# Fitting a nanobody to the sheet and loop of ribosomal protein bS6

An oily surface mixed with charges poses a chemical problem: a binder must cover the hydrocarbon without cutting charged groups off from water or a partner. This site on bS6, a protein of the bacterial small ribosomal subunit, spread that mixture across beta strands and a neighbouring loop.

Target sequence: MNKYEAMFIVNPDLPEEERKALFGQINDAVIKNKGAVSQSAVWSEKRKLIFAIKKHQEGVFYLINFNLDPEAITELGRIYKLNENILRVLMLKVK

Starting nanobody: QVQLQESGGGLVQAGGSLRLSCTTSGFDDSTTVYSWFRQAPGEEREFVGAILWSGEVLDYADSVKGRFTISRDNAKNTFYLQMNSLKTEDTAVYYCAKGDWRSVFTADDGYDYWGQGTQVTVSS

Folding the sequences together gives this model.
Amino acid sequence: MNKYEAMFIVNPDLPEEERKALFGQINDAVIKNKGAVSQSAVWSEKRKLIFAIKKHQEGVFYLINFNLDPEAITELGRIYKLNENILRVLMLKVK
Amino acid sequence: QVQLQESGGGLVQAGGSLRLSCTTSGFDDSTTVYSWFRQAPGEEREFVGAILWSGEVLDYADSVKGRFTISRDNAKNTFYLQMNSLKTEDTAVYYCAKGDWRSVFTADDGYDYWGQGTQVTVSS
Repeated sequence: MNKYEAMFIVNPDLPEEERKALFGQINDAVIKNKGAVSQSAVWSEKRKLIFAIKKHQEGVFYLINFNLDPEAITELGRIYKLNENILRVLMLKVK
Repeated sequence: QVQLQESGGGLVQAGGSLRLSCTTSGFDDSTTVYSWFRQAPGEEREFVGAILWSGEVLDYADSVKGRFTISRDNAKNTFYLQMNSLKTEDTAVYYCAKGDWRSVFTADDGYDYWGQGTQVTVSS
């Protein structure tokens, strides 16, 4: 397993309950792919984006640290891209 | 002192190609990101693409995917933007910027250092 860090920019207009469910879905996708989430937190509440993403001028930034087999990273990325409320995801392998 | 310097801008006909260079000085590490931005007159700055110091491309704007490529020179502190199939809509001042990958998309403080820009003009 490798260590990863991922930053999610999520739809800032979600009601609190829906936002919490989305964070749960993000974490569950890691677990479903046989990974483990070691840390998760809102890195920044609603913050102005340097450019609009899917017509949103702001986003909520959610950061997770997780372990996952490298073979699963592509499928995890595909799952996140299908979610309309995830505006962007960046994943970086941690040494 | 970190300095970024763009070069390679100019006038090109639509359908043509141009390669921009960003030469940087200073200290980089595995979290360092370099990005290309562009700004047409009267418009806000537009993200073009981002590359990690390691050479891994993080993202491209949808408007340039398949046409533009970001790369780095392993032997130099230089990053490139190869622009192919240029359109008149690509006319802008192009900027190189340096920041941290976690804040690559945040406004105002996402990038610590900016170059002075190089003009690209695409004629029909």

Every structure and binding outcome here came from computational prediction, not measurement. Numbering is sequential along each chain and follows no antibody scheme.

The target's strands placed nonpolar M7, I9, L90 and L92 alongside charged E5 and R88, while its loop offered R47, K48, I50 and F51. The nanobody met them mainly through CDR3, its third binding loop. Each variant was built on and compared with the baseline, the best design so far.

## L52->Y

In CDR2, L52 rested against target L92. Predicted affinity for the L52->Y variant stayed about the same, and the baseline was kept. Tyrosine met the same leucine, so its larger ring apparently added little.

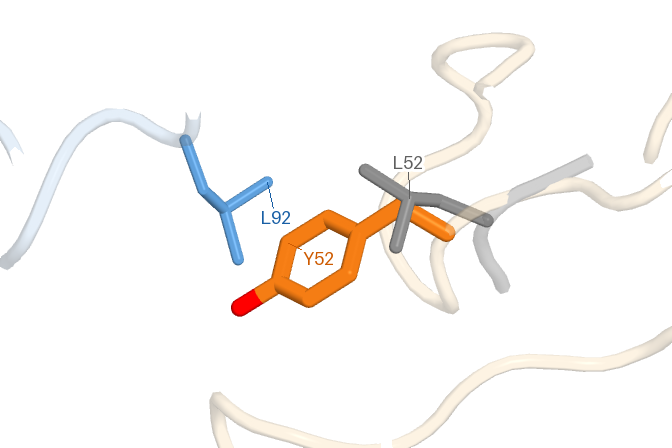
L52->Y beside target L92, with the old side chain gray, the new one orange and target residues blue. Here and below, any dashes link polar atoms that lie close in one sampled model; a bond that most other predictions lack is treated as absent in the text.

## S30->N + A107->V

Binder S30 grazed target L92, while A107 lay against target K48 and L49, forming a backbone hydrogen bond with K48. With both changes in place, the binder was predicted to hold more loosely. N30 bonded to the backbone of target K93, but V107, now touching target K48 and I50, lost its backbone bond. Branched valine may have disturbed that pairing, although neither change was tested alone.

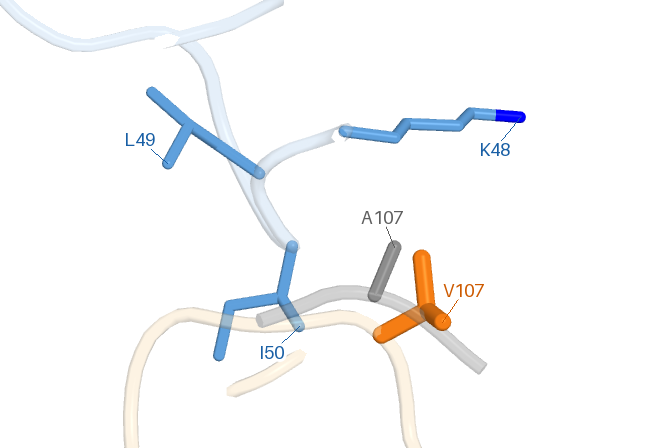
A107->V with target K48, L49 and I50.

## L58->T + D59->N

Binder L58 brushed target L90, and D59 formed a salt bridge with target R88. In our computational screen, the pair was predicted to leave binding essentially unchanged, and it was not kept. T58 made no steady contact, while N59 hydrogen-bonded to R88 and touched target F51, perhaps offsetting the lost charge pairing.

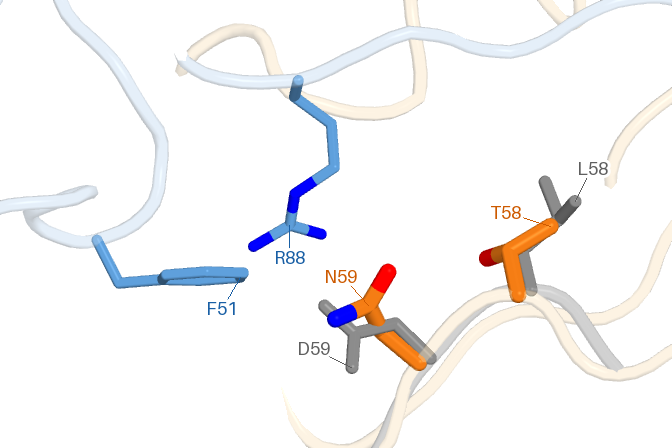
L58->T + D59->N near target F51 and R88, with the old binder laid onto the new pose.

## W101->D

In CDR3, W101 spread across target E5, A6, M7, L90 and L92. With aspartate there, predicted binding suffered. D101 still touched L92 but brought its negative charge close to E5. Lost nonpolar coverage and repulsion probably both contributed.

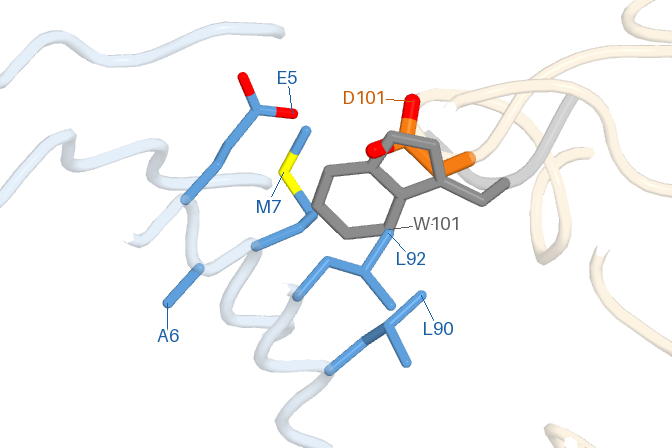
W101->D with target E5, A6, M7, L90 and L92.

## F105->L

Binder F105 nestled among target I9, F51, R88 and L90, its backbone hydrogen-bonded to that of target I50. Predicted affinity for the F105->L variant fell sharply. No reliable bound arrangement emerged. Since leucine is also hydrophobic, the ring's size and flat shape probably mattered.

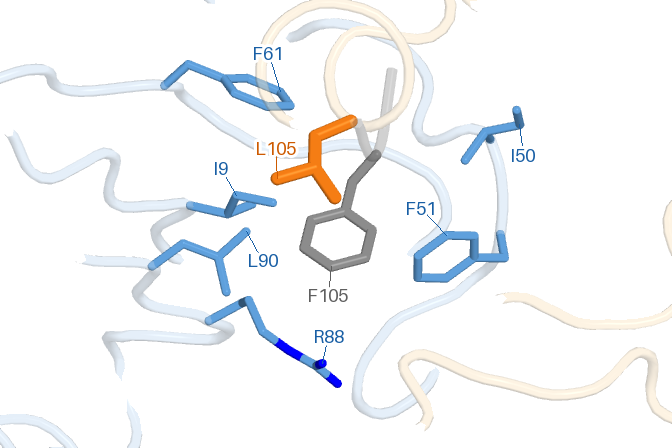
F105->L with target I9, I50, F51, F61, R88 and L90.

## W101->R + A107->L

Binder W101 covered the strands around target M7 and L90, and A107 paired with the backbone of target K48. Once both were replaced, the binder was expected to bind far more loosely. It could not be placed confidently, so any cause, whether lost aromatic packing or crowding at the loop, remained conjecture.

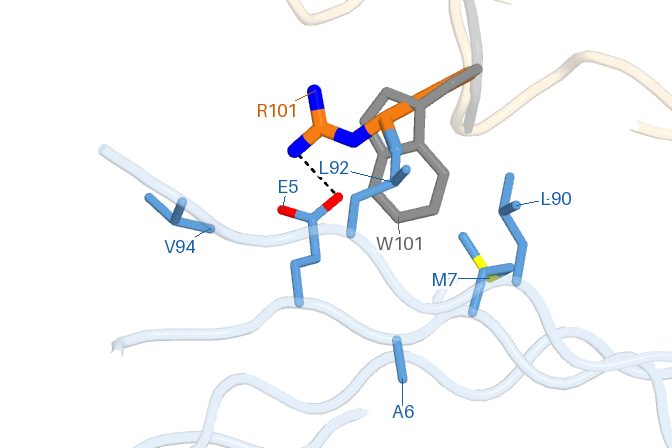
W101->R with target E5, A6, M7, L90, L92 and V94.

## R102->G + Y111->W

Binder R102 formed a salt bridge with target E5 and leaned on M7 and W43, while binder Y111 touched target I50. These changes were predicted to weaken binding greatly, and they left no trustworthy complex to inspect. Glycine removes a side chain and loosens the backbone, which may have unsettled CDR3, but the bulkier W111 could also have contributed.

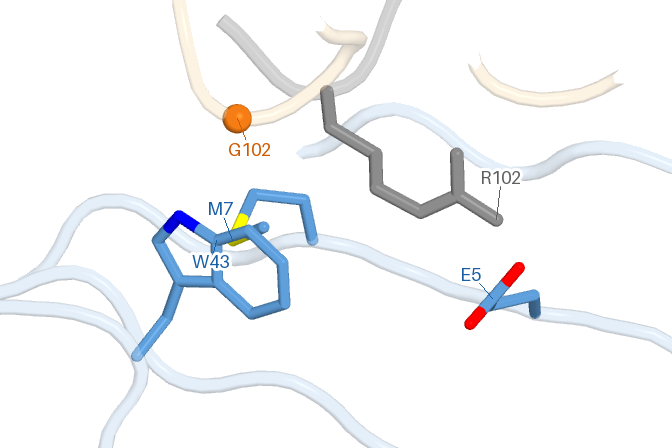
R102->G with target E5, M7 and W43.

## W101->Y + F105->Y

Binder W101 lay against target E5 and nearby nonpolar residues, and F105 sat among target I9, F51, R88 and L90. With tyrosine at both positions, predicted binding improved, and this variant became the baseline.

Y101 hydrogen-bonded to E5 while still covering target L90 and L92. Y105 kept phenylalanine's contacts and added a hydrogen bond to R88. Target I50 gained contact with binder F47 and lost it with binder Y111 and W114. Tyrosine plausibly suited this mixed surface because its ring covers hydrocarbon while its hydroxyl reaches a charge, though neither change could be credited separately.

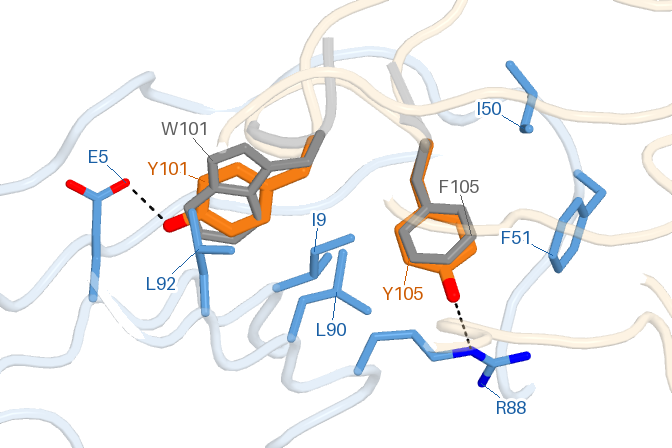
W101->Y + F105->Y with target E5, I9, I50, F51, R88, L90 and L92.

## S103->N

Binder S103 only skimmed target W43. Predicted affinity for the S103->N variant went down. Asparagine touched W43 just as lightly, so the contacts did not explain the loss.

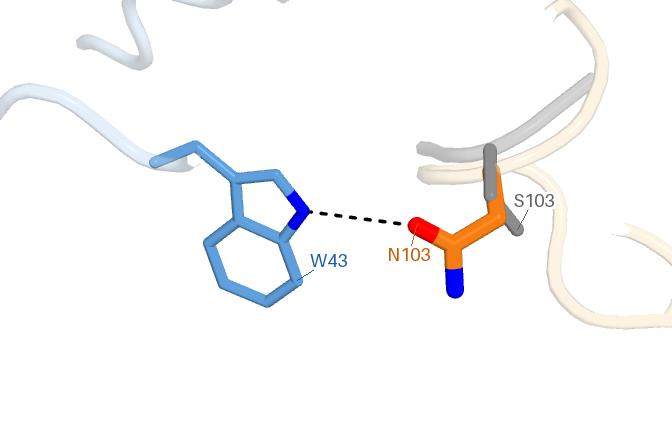
S103->N beside target W43.

## V104->T + Y105->S

Binder V104 had glancing contact with target I50 and L90, while Y105 engaged target I9, F51, R88 and L90. With both changes made, modelled binding became much looser, and no dependable pose was found. Losing the ring was the likelier cause, given the earlier leucine result, although threonine's share was unknown.

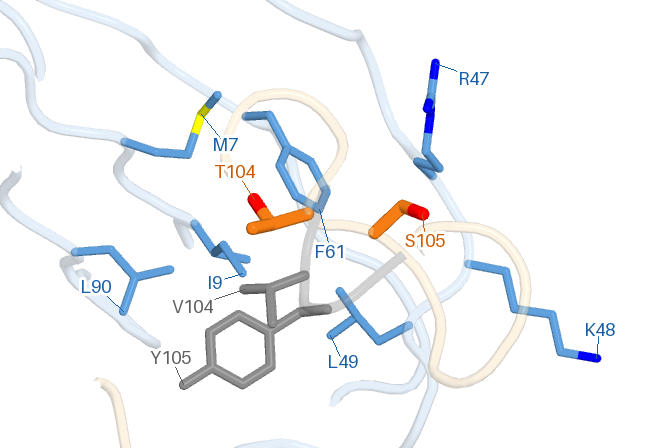
V104->T + Y105->S laid onto the earlier design's pose, with target M7, I9, R47, K48, L49, F61 and L90.

## T31->R

In CDR1, T31 scarcely reached target L92. In our screen, T31->R was predicted to strengthen binding, and it joined the baseline. R31 formed a salt bridge with target E5. Arginine's length and positive charge apparently let a peripheral position engage this acid.

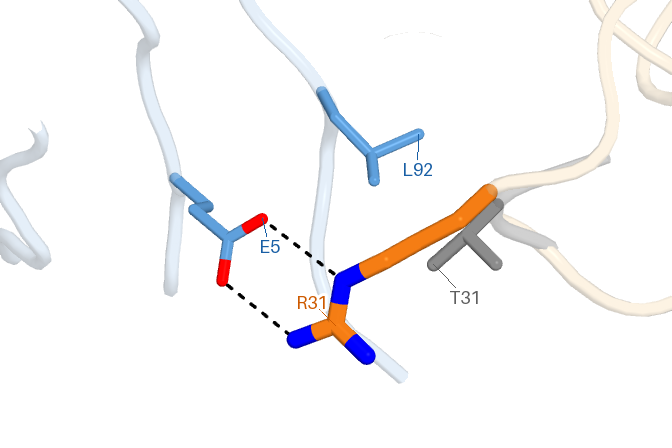
T31->R with target E5 and L92.

## R31->N

Binder R31 now paired with target E5. When asparagine took its place, predicted binding suffered. Short, neutral N31 lost the bridge and merely grazed target L92, much as threonine had, supporting the inference that the charge pair was useful.

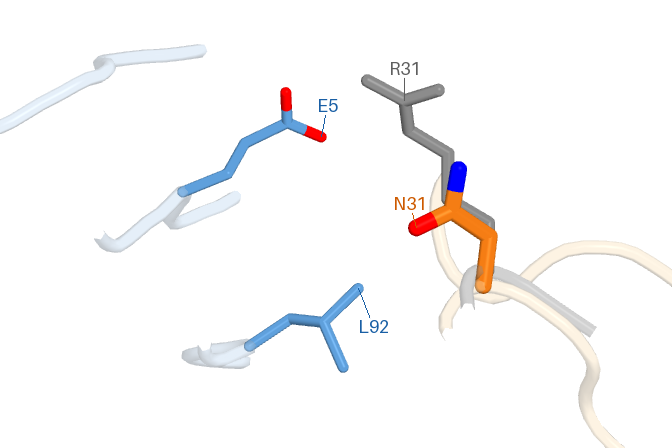
R31->N with target E5 and L92.

## T106->L

Binder T106 sat against target R47 and F61. Predicted affinity for the T106->L variant went up, making it the baseline. Leucine kept the same partners, and neighbouring binder A107 gained contact with target L49. A larger, nonpolar side chain probably better matched the F61 ring and the hydrocarbon stem of R47.

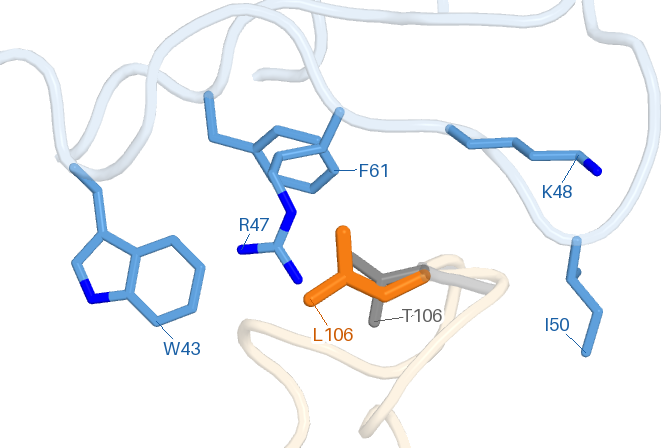
T106->L with target W43, R47, K48, I50 and F61.

## R102->V

In this baseline, binder R102 lay along target M7, W43 and L63, no longer bridging to E5. With valine substituted, the binder was predicted to hold less tightly. V102 retained M7 and W43 but fell short of L63, suggesting that arginine's reach mattered even without a salt bridge.

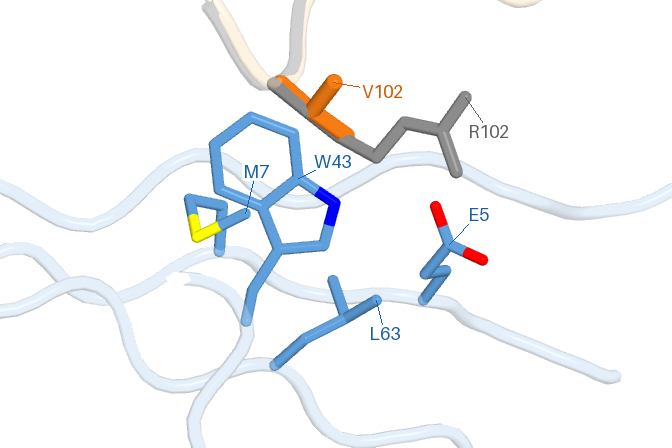
R102->V with target E5, M7, W43 and L63.

## Y101->R

Binder Y101 hydrogen-bonded to target E5 and pressed against E5, L90 and L92. Y101->R was predicted to weaken binding. R101 kept L92 and bonded to the backbone of target M91, while binder R102 regained its E5 bridge but left target L63. The new polar contacts apparently could not repay the lost ring packing.

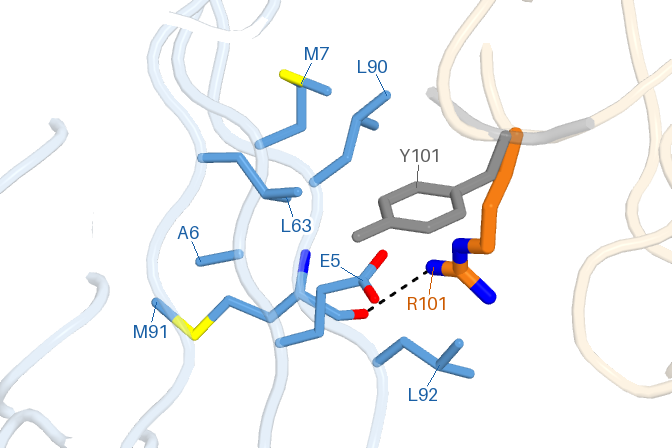
Y101->R with target E5, A6, M7, L63, L90, M91 and L92.

## W53->Q

In CDR2, W53 had no persistent contact with the target. As for W53->Q, predicted binding was largely unaffected, and the baseline stood. Glutamine found no partner either, as expected for a position outside the interface.

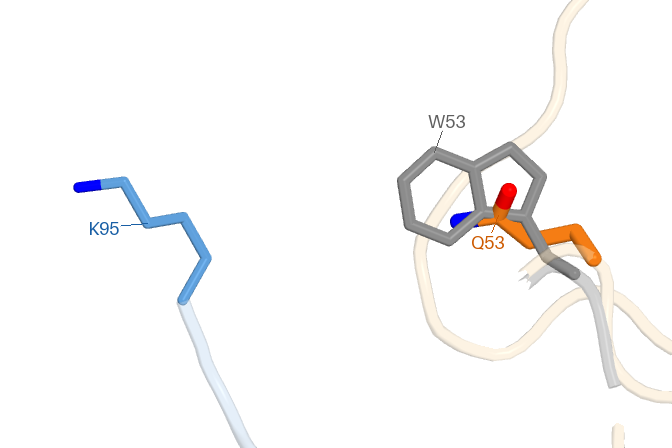
W53->Q with target K95.

## Y101->R + R102->V

Binder Y101 engaged target E5, L90 and L92, and R102 spanned target M7, W43 and L63. Predicted affinity for the combined variant dropped steeply. R101 bridged to E5 and touched L92, but V102 kept only W43, and binder Y105 lost its hydrogen bond to target R88. Each change had been unfavourable alone, and together they probably removed more packing than a salt bridge could replace.

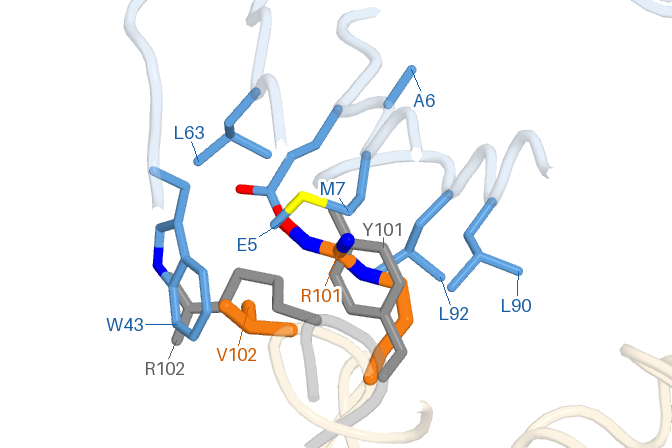
Y101->R + R102->V with target E5, A6, M7, W43, L63, L90 and L92.

## Y105->W

Binder Y105 contacted target I9, I50, F51, R88 and L90 and hydrogen-bonded to R88. Once tryptophan was installed, the binder was expected to bind more loosely. W105 preserved the backbone bond to I50 but lost the packing against it and the bond to R88, while binder R102 slipped off target L63. The larger ring, lacking a hydroxyl, seemed a poorer fit.

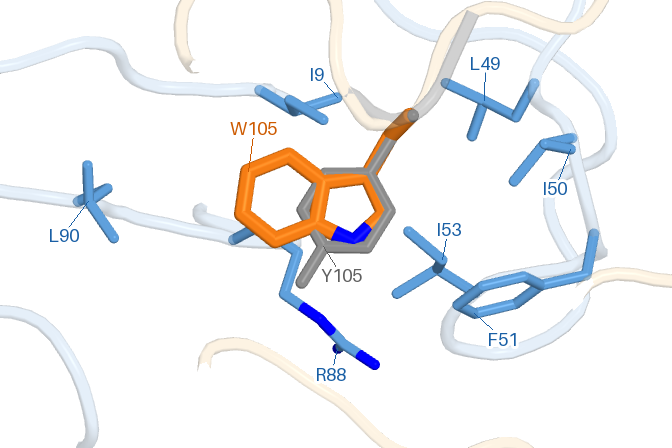
Y105->W with target I9, L49, I50, F51, I53, R88 and L90.

## T31->R + W101->Y + F105->Y + T106->L

The best design overall carried these changes and was predicted to bind far better than the start, with a confidently modelled interface.

Final nanobody: QVQLQESGGGLVQAGGSLRLSCTTSGFDDSRTVYSWFRQAPGEEREFVGAILWSGEVLDYADSVKGRFTISRDNAKNTFYLQMNSLKTEDTAVYYCAKGDYRSVYLADDGYDYWGQGTQVTVSS

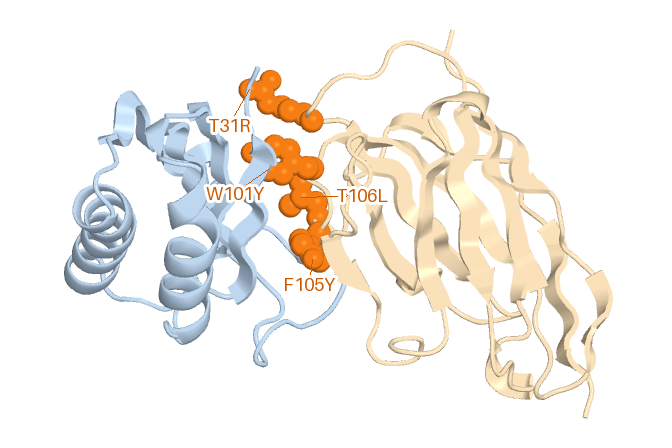
The final complex, with the target pale blue, the binder pale orange and side chains differing from the start as orange spheres.

## What this target wanted from a binder

The predictions favoured an interface carried by CDR3, with a six-membered aromatic ring at binder position 105 among target I9, F51 and L90, and another aromatic at 101 over target L90 and L92. Tyrosines at both did best, adding hydrogen bonds to target R88 and E5. Around them, the favoured binder had a long arginine at 102, nonpolar leucine at 106 and arginine at 31 to pair with E5. It retained small A107 for backbone pairing with target K48, D59 opposite target R88, and framework F37 and F47 against target I50.

The predictions argued against shrinking or enlarging the ring at 105, placing either charge at 101, shortening 31 or 102, and introducing asparagine at 103. Polar contacts appeared most useful when they were added with the nonpolar packing largely preserved.